Q: The target is the metal ABC transporter ATPase from Paraburkholderia phenazinium, and the binder is an antibody Fv. Both are numbered sequentially along each chain shown, with H: for the heavy chain and L: for the light.
Target sequence: MGIHMQITYVGFAGSAQIESAAAVQFVRLERFGHAIAGCHLAIEALRERPALLARVSAASADAIGGMFGPRLLFDARLDLIARDGDLVPVEHCMHADPNVAVRTAFDKAERQLECGAVGARH
Starting binder, VH and VL: VH: QVQLQESGPGLVKPSETLSLTCAVSGYSISNMIQWGWIRQPPGKGLEWIGSINRNGRPNYNPSLKSRVTISVDTSKNQFSLKLSSVTAADTAVYYCAGQLDDDDFTINWGQGTLVTVSS VL: QSVLTQPPSVSAAPGQKVTISCSGSSSNIELQFVSWYQQLPGTAPKLLIYDNSKRASGIPDRFSGSKSGTSATLGITGLQTGDEADYYCGTVDSSGHDVFGGGTKLEIK

Backbone model:
């Protein structure tokens, strides 16, 4: 039973490097094809600002801004698509390296699936 | 207009601590995001020394980090650099810089001050 | 050895054009904003280009910046003798460390 991933970029055009990193991480979810039909990965580029840093989870960010220009941060949000059609959000993460943001999002998704928590916990 | 000016001894002996102050005029440093220092050895390129942000978190060049302290004194509208255990390799023009909290994150540089490390 | 690689020097005659390259990596130039600075002799560096291609206030449009992959380029057209200076690229890496190129000396014949 196969699963599919869709990727959406917000605030930048994306890159082949990010596509490849996401594809590598997506392999980790294939063994859960009995529970999910796929996932949506949204990656948003945001300028590093003091107000933005207040919104970033300490567990998801190690952001210390560069001085000589605003740093871009990448917020990776992953929604699992359950076989019954429900969208199950995964705690998103933000990092200056989008590969780290993506990997961390999939770490959380895999942990959530291993615990059998496919349905939303609100 | 925002102006930054470095001050401190122009001559420091080896093994001592290099200590510089950056005085800011025309702007309150409490409205800046980050404060930092850059140096340039004579005839060579720019080297970022480090910065400290509004939250008090330092970010130092790994090659220097064990010797660097950057601190901010908002009551005096100043910030400072201390670089310990200096050698002749630390001879450079030292620039301070401040990052404004605007949409373009404007950086204002000081004029630079030469510090020579010599016995 | 600087993290960002620039040619040590370039030269051209007045009125000509020149490009200055800056090579980095995926952890800096590719995914982060690139800035360019002009340093006239005896002065502090001055921002020319930020956000890869945007000119700082008061910078004429004969200065331009672009980025492709892990490389950035500063273009200068209509060269004037006053353009003789050192030029630095700069960016931030994924660890939040500011990095500069080694600098390029522009000589006007």
């Amino acid at each position: 039973m196969g699963i599919h991933m869709q990727i959406t970029y917000v605030g930048f055009a994306g890159s082949a490097q990010i596509e490849s990193a996401a594809a590598v991480q997506f392999v980790r979810l294939e063994r859960f094809g009995h529970a999910i039909a796929g996932c949506h990965l949204a990656i948003e580029a945001l300028r590093e600002r003091p107000a933005l840093l207040a919104r970033v989870s300490a567990a998801s960010a190690d952001a210390i801004g560069g001085m000589f220009g605003p740093r871009l941060l990448f917020d990776a949000r992953l929604d699992l698509i359950a076989r019954d059609g429900d969208l199950v959000p995964v705690e998103h993460c933000m990092h200056a390296d989008p590969n780290v943001a993506v990997r961390t999002a999939f770490d959380k998704a895999e942990r959530q699936l291993e615990c059998g928590a496919v349905g939303a916990r609100h | 207009q925002v102006q930054l000016q470095e001050s401190g001894p122009g001559l420091v002996k080896p093994s001592e601590t290099l200590s510089l102050t950056c005085a800011v005029s025309g702007y309150s440093i409490s409205n800046m995001i980050q404060w930092g220092w850059i140096r340039q050895p004579p005839g060579k390129g720019l080297e970022w020394i480090g910065s400290i942000n509004r939250n008090g978190r330092p970010n130092y060049n790994p090659s220097l980090k064990s010797r660097v302290t950057i601190s901010v004194d908002t009551s005096k509208n100043q910030f400072s650099l201390k670089l310990s255990s200096v050698t002749a390799a630390d001879t450079a023009v030292y620039y301070c810089a401040g990052q404004l909290d605007d949409d373009d994150f404007t950086i204002n540089w000081g004029q630079g001050t030469l510090v020579t490390v010599s016995s | 050895q600087s993290v960002l690689t620039q040619p040590p020097s370039v030269s051209a005659a007045p009125g000509q054009k020149v490009t200055i390259s800056c090579s980095g990596s995926s952890s800096n130039i590719e995914l982060q904003f690139v800035s360019w600075y002009q340093q006239l002799p005896g002065t502090a560096p001055k921002l020319l280009i930020y956000d890869n291609s945007k000119r700082a206030s008061g910078i004429p449009d004969r200065f331009s910046g672009s980025k492709s992959g892990t490389s950035a380029t500063l273009g200068i057209t209509g060269l004037q003798t006053g353009d003789e200076a050192d030029y630095y690229c700069g960016t931030v890496d994924s660890s939040g460390h500011d990095v500069f190129g080694g600098g390029t000396k522009l000589e006007i014949k």
Every structure and every binding outcome discussed here is a computer prediction, not a measurement. The first candidate carries L:p.Asp98Gly, in the third light-chain loop. What does that replacement do?

A: It is predicted to weaken binding. In the parent, L:Asp98 lies against the target's Gly66, Met67 and Phe68, and its side chain hydrogen-bonds to the backbone of Met67 and Phe68. Glycine has no side chain to do either job. The model also fails to settle on a reliable placement for this candidate, so its new contacts can't be read. The parent stays as it was.

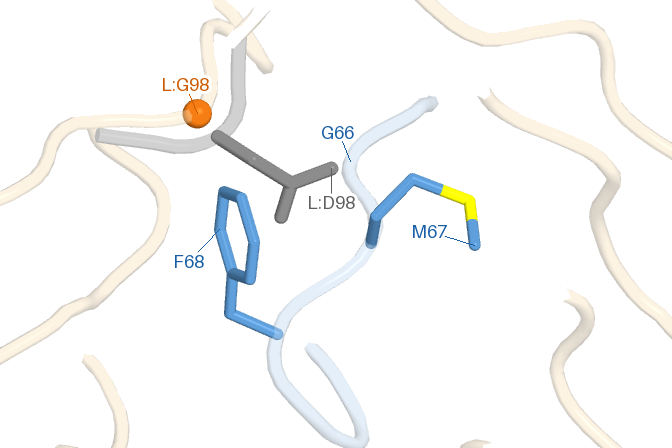
L:p.Asp98Gly beside the target's Gly66, Met67 and Phe68, with the old side chain gray, the new residue orange and the target blue. Here and below, any dashes link polar atoms that lie close in one sampled model; some don't hold up in repeat predictions, and the text doesn't count them.

Q: Next, from the same parent, L:p.Gln32Ile in the first light-chain loop. Does a greasy side chain work there?

A: Binding is predicted to weaken. L:Gln32 rests on the target's Arg71 and hydrogen-bonds to the backbone of Leu72 and Ala96. Isoleucine touches Phe12, Ala45, Leu72 and Phe74 instead, which are mostly nonpolar neighbors, but it cannot make those hydrogen bonds. That loss probably matters, although the whole binder also shifts, and H:Gln99 loses its hydrogen bond to the backbone of Met67. The parent is unchanged.

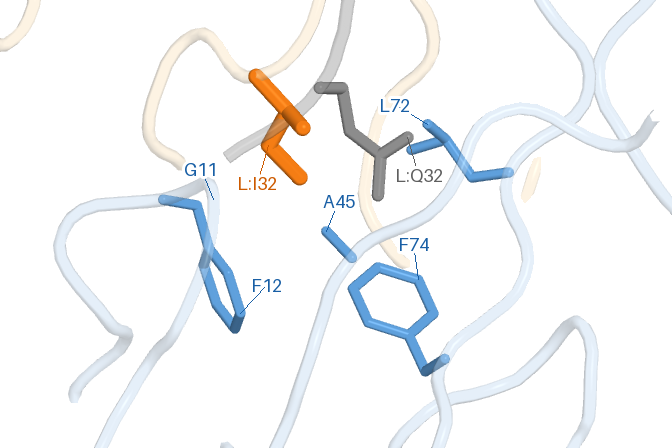
L:p.Gln32Ile near the target's Gly11, Phe12, Ala45, Leu72 and Phe74, with the old binder laid onto the new pose.

Q: The following candidate makes two replacements together, H:p.Asp104Glu + L:p.Ser94Thr, one in each chain's third loop. How does the pair fare?

A: The pair is predicted to strengthen binding, so both replacements are carried forward. H:Asp104 has no steady contact with the target, while H:Glu104 just reaches Arg47 and Pro70. L:Thr94 keeps the contact with Asp97 that L:Ser94 had. A longer acidic side chain near an arginine is a plausible benefit, but the two changes are never tested apart, so neither can claim the gain.

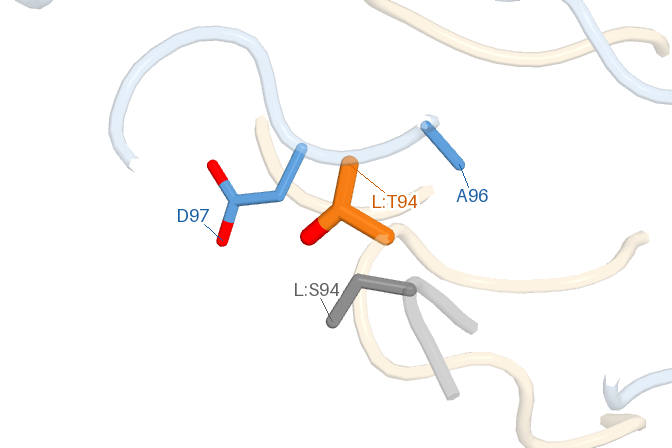
L:p.Ser94Thr beside the target's Ala96 and Asp97.

Q: With those two in the parent, L:98 comes up again, this time as L:p.Asp98Glu. The charge is the same and the side chain is one carbon longer. Is that tolerated?

A: Not well: it is predicted to weaken binding. L:Glu98 still touches Gly66, Met67 and Phe68 and keeps the hydrogen bond to the backbone of Met67, but the one to Phe68 is gone. Nearby, L:Gly96 loses its backbone-to-backbone hydrogen bond with Gly66. Since the charge is conserved, the extra length is the likelier problem. L:Asp98 stays.

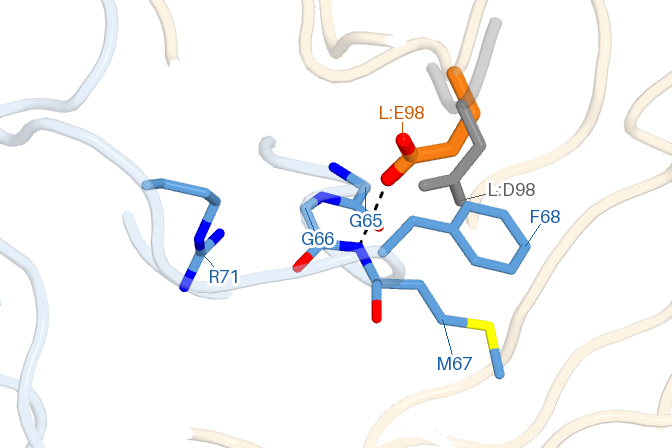
L:p.Asp98Glu among the target's Gly65, Gly66, Met67, Phe68 and Arg71.

Q: Now H:p.Ala97Tyr, at the start of the third heavy-chain loop. Can a large aromatic ring fit?

A: This replacement is predicted to weaken binding. H:Ala97 makes only slight contact with Met67 and Phe68. H:Tyr97 presses on Gly66 and Met67, so it gains contact of its own, yet the binder shifts around it: H:Gln34 no longer rests on Met67, and H:Asn59 loses its hydrogen bond to the backbone of Gly65. The ring may simply be too bulky for this spot. Alanine is retained.

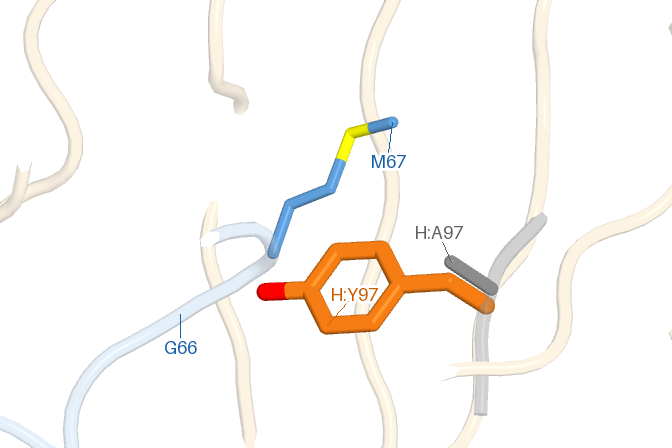
H:p.Ala97Tyr against the target's Gly66 and Met67, with the old binder laid onto the new pose.

Q: What about L:p.Gly96Tyr, another small residue exchanged for tyrosine, this time in the third light-chain loop?

A: Weaker binding is predicted here. L:Gly96 pairs backbone to backbone with the target's Gly66. L:Tyr96 gives that up, touching Ile64, Gly65 and Ala96 and hydrogen-bonding to the backbone of Ala96. Elsewhere, H:Asp103 loses a backbone hydrogen bond to Arg47 and H:Phe105 comes away from Pro70. The size of the new side chain seems to cost more than its contacts return. The parent keeps glycine.

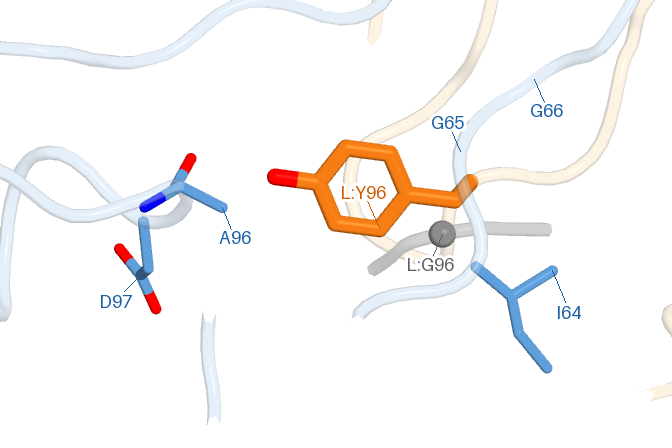
L:p.Gly96Tyr near the target's Ile64, Gly65, Gly66, Ala96 and Asp97.

Q: Two arginines arrive together in the next candidate, H:p.Gln99Arg + L:p.Gln32Arg, in the third heavy-chain and first light-chain loops. What is the result?

A: Together they are predicted to weaken binding. The contacts don't make this obvious. H:Gln99 touches Met67 and hydrogen-bonds to its backbone; H:Arg99 still touches Met67, forms a salt bridge with Glu48 and hydrogen-bonds to the backbone of Gly69. L:Arg32 keeps the hydrogen bonds to Leu72 and Ala96 but no longer rests on Leu72, and L:Leu31 loses Pro98. Which arginine is responsible can't be told. Neither is kept.

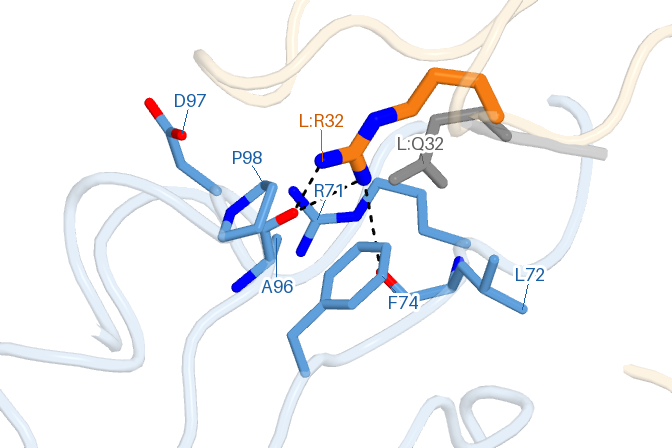
L:p.Gln32Arg beside the target's Arg71, Leu72, Phe74, Ala96, Asp97 and Pro98.

Q: H:99 on its own, then: H:p.Gln99Phe. Does an aromatic side chain suit it?

A: It is predicted to weaken binding strongly. H:Phe99 leaves Met67 for Gly69 and Pro70, and the hydrogen bond to the backbone of Met67 disappears. H:Gln34 and H:Asn59 also lose theirs, to Gly66 and Gly65. A likely reason is that phenylalanine has no polar group to offer a stretch of target rich in exposed backbone. The parent still has glutamine here.

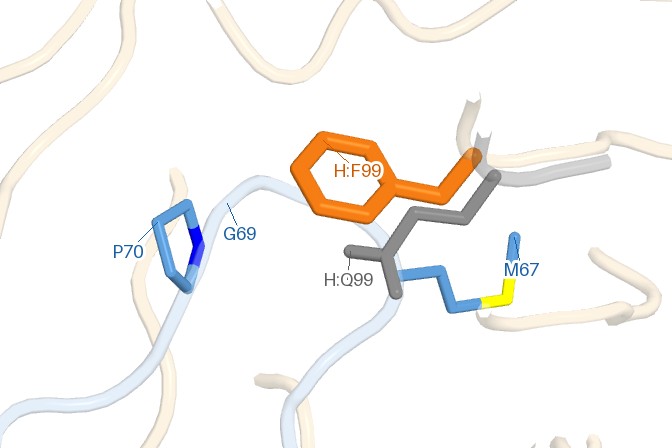
H:p.Gln99Phe near the target's Met67, Gly69 and Pro70, with the old binder laid onto the new pose.

Q: And H:p.Gln99Lys at the same position?

A: Lysine is predicted to strengthen binding, and it joins the parent. H:Lys99 stays on Met67 and hydrogen-bonds to the backbone of both Gly66 and Gly69, where glutamine reached only that of Met67. There are losses too: H:Gln34 gives up its bond to Gly66, and H:Arg57 its salt bridge with Asp62. The long, polar side chain probably helps by reaching two backbone partners while still covering Met67.

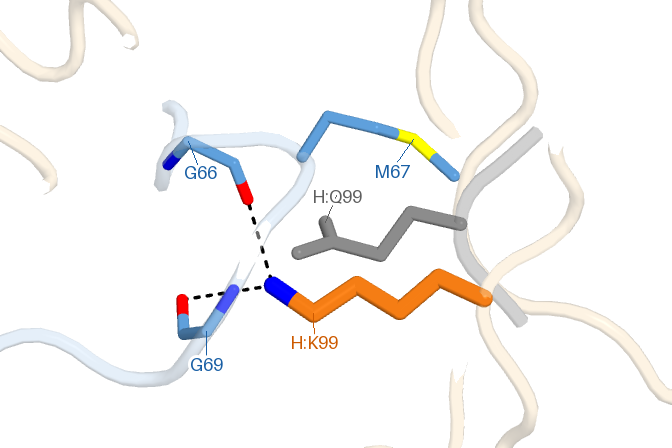
H:p.Gln99Lys beside the target's Gly66, Met67 and Gly69.

Q: From that new parent comes H:p.Gln34Tyr + L:p.Gly96Tyr, in the first heavy-chain and third light-chain loops. What do two tyrosines do?

A: The double replacement is predicted to weaken binding strongly. H:Gln34 touches Met67 and hydrogen-bonds to the backbone of Gly65; H:Tyr34 touches Gly66 and Met67 without that bond. L:Tyr96 touches Ala63 and Ala96 and hydrogen-bonds to His95 and to the backbone of Ala96. The binder shifts as a whole. L:p.Gly96Tyr also fares poorly alone in the earlier parent, so it may contribute, but the share due to H:Tyr34 is unknown. Both are dropped.

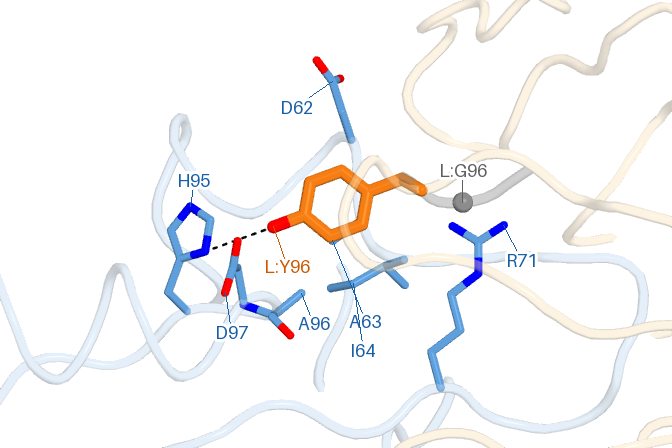
L:p.Gly96Tyr near the target's Asp62, Ala63, Ile64, Arg71, His95, Ala96 and Asp97.

Q: Next door sits L:Ser95. What does L:p.Ser95Asn change?

A: Predicted binding stays about the same. L:Ser95 makes only slight contact with Asp62 and Ile64, and L:Asn95 makes no steady contact at all. With so little at stake, a neutral result is unsurprising. The parent keeps serine.

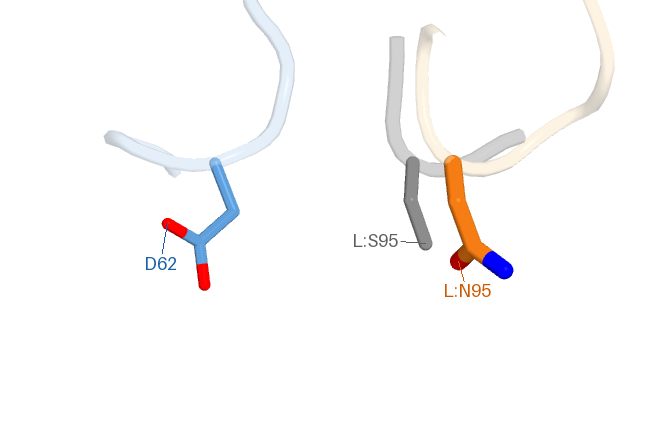
L:p.Ser95Asn beside the target's Asp62.

Q: Now L:p.Phe33Leu in the first light-chain loop, which trades an aromatic ring for a smaller aliphatic side chain. Is anything lost?

A: Some contact is, yet the replacement is predicted to strengthen binding and is carried forward. L:Phe33 covers Arg47, Pro70, Arg71 and Leu72; L:Leu33 keeps all but Arg47. Meanwhile H:Glu104 gains a salt bridge with Arg49, and H:Asn59 a hydrogen bond to the backbone of Gly65. Leucine is still nonpolar enough for Pro70 and Leu72, and its smaller size may let the surroundings settle better.

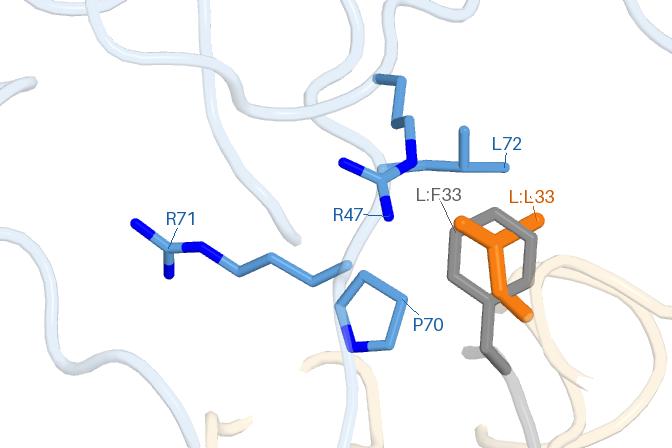
L:p.Phe33Leu against the target's Arg47, Pro70, Arg71 and Leu72.

Q: Back to the third heavy-chain loop, with H:p.Asp103Tyr. How does that candidate do?

A: It is predicted to weaken binding. H:Asp103 only grazes Arg47, Arg49 and Pro50, whereas H:Tyr103 lies on Arg49. However, the neighboring H:Glu104 loses its salt bridges with both Arg47 and Arg49. Swapping an acidic residue for a neutral, bulky one beside two arginines is a reasonable explanation. Aspartate remains.

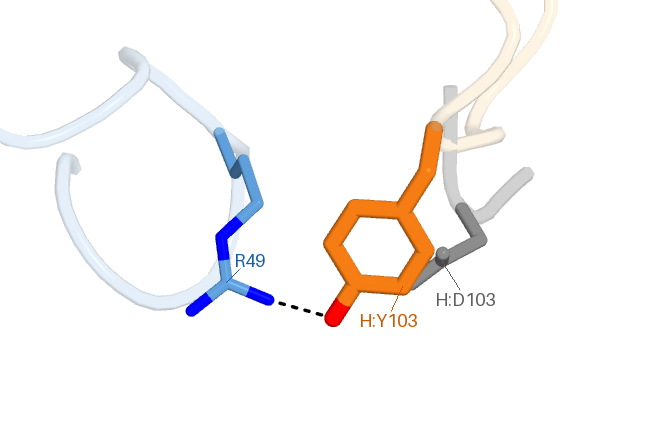
H:p.Asp103Tyr beside the target's Arg49, with the old binder laid onto the new pose.

Q: H:p.Arg57Lys, in the second heavy-chain loop, keeps the positive charge. Does it matter?

A: Hardly: predicted binding is about unchanged. H:Arg57 forms a salt bridge with Asp62, while H:Lys57 makes only slight contact with it. The model seems to place little weight on that salt bridge. The parent keeps arginine.

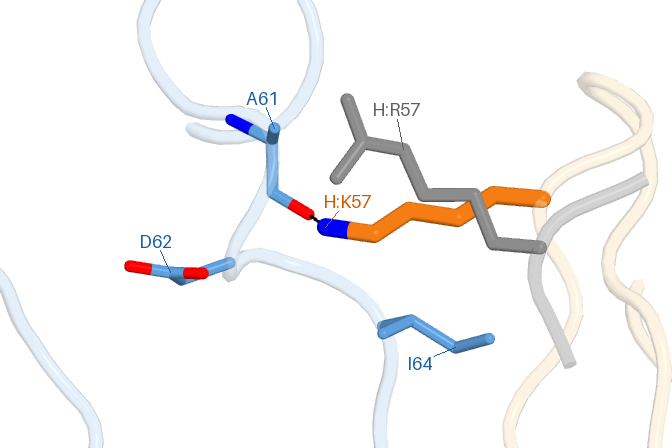
H:p.Arg57Lys near the target's Ala61, Asp62 and Ile64.

Q: And H:p.Asp102Phe, one step before H:Asp103?

A: Binding is predicted to weaken, even though the new side chain finds plenty to touch. H:Asp102 barely meets Pro50; H:Phe102 covers Glu48, Pro50 and Leu53. In exchange, H:Glu104 again loses its salt bridges with Arg47 and Arg49, and H:Phe105 moves off Glu48 toward Phe68 and Gly69. The added nonpolar contact apparently doesn't repay the lost charge pairing. The replacement is not kept.

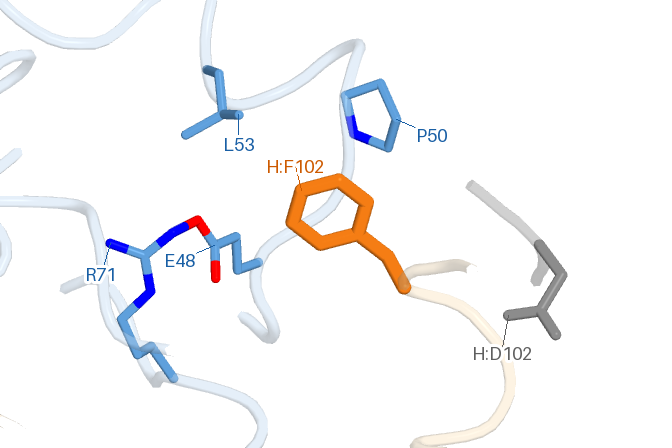
H:p.Asp102Phe near the target's Glu48, Pro50, Leu53 and Arg71, with the old binder laid onto the new pose.

Q: Which design is the best overall, then?

A: It is the parent carrying H:p.Gln99Lys + H:p.Asp104Glu + L:p.Phe33Leu + L:p.Ser94Thr, predicted to bind much more strongly than the starting design.
Best design, VH and VL: VH: QVQLQESGPGLVKPSETLSLTCAVSGYSISNMIQWGWIRQPPGKGLEWIGSINRNGRPNYNPSLKSRVTISVDTSKNQFSLKLSSVTAADTAVYYCAGKLDDDEFTINWGQGTLVTVSS VL: QSVLTQPPSVSAAPGQKVTISCSGSSSNIELQLVSWYQQLPGTAPKLLIYDNSKRASGIPDRFSGSKSGTSATLGITGLQTGDEADYYCGTVDTSGHDVFGGGTKLEIK

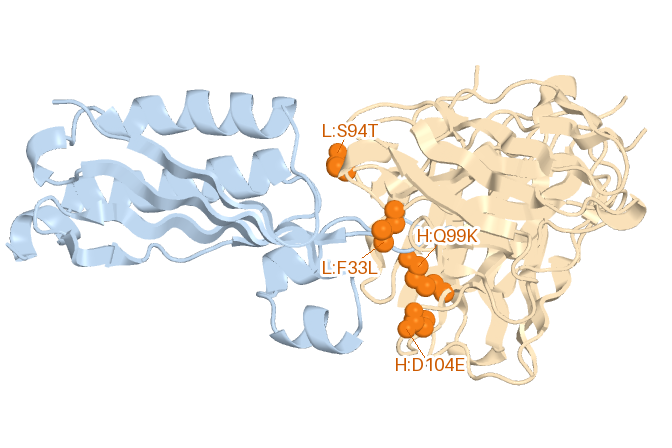
The whole complex, with the target pale blue, the binder pale orange and the side chains that differ from the start shown as orange spheres.

Q: What does this target want from a binder?

A: The predictions favor polar side chains of the right length over the target's Gly65 to Gly69 stretch, where much of the bonding is to backbone. L:98 wants aspartate: both glycine and glutamate do worse. H:99 favors lysine, while phenylalanine does badly; arginine is unresolved, having been tried only alongside another change.

Small residues suit H:97 and L:96, where tyrosine is unfavorable. L:32 favors glutamine, which bonds to the backbone of Leu72 and Ala96, over isoleucine. L:33 needs a nonpolar side chain for Pro70 and Leu72, with leucine preferred to phenylalanine.

Arg47 and Arg49 call for acidic partners. H:Glu104 bridges both in the best design, though its benefit was never separated from that of L:Thr94. Aromatic replacements at H:102 and H:103 cost those bridges, so the aspartates there are better left alone. H:57 and L:95 look tolerant of the one change tried at each.

The broader caution is that added contact is not enough. Several bulky side chains touch more of the target and still lose, apparently because hydrogen bonds or salt bridges nearby are given up.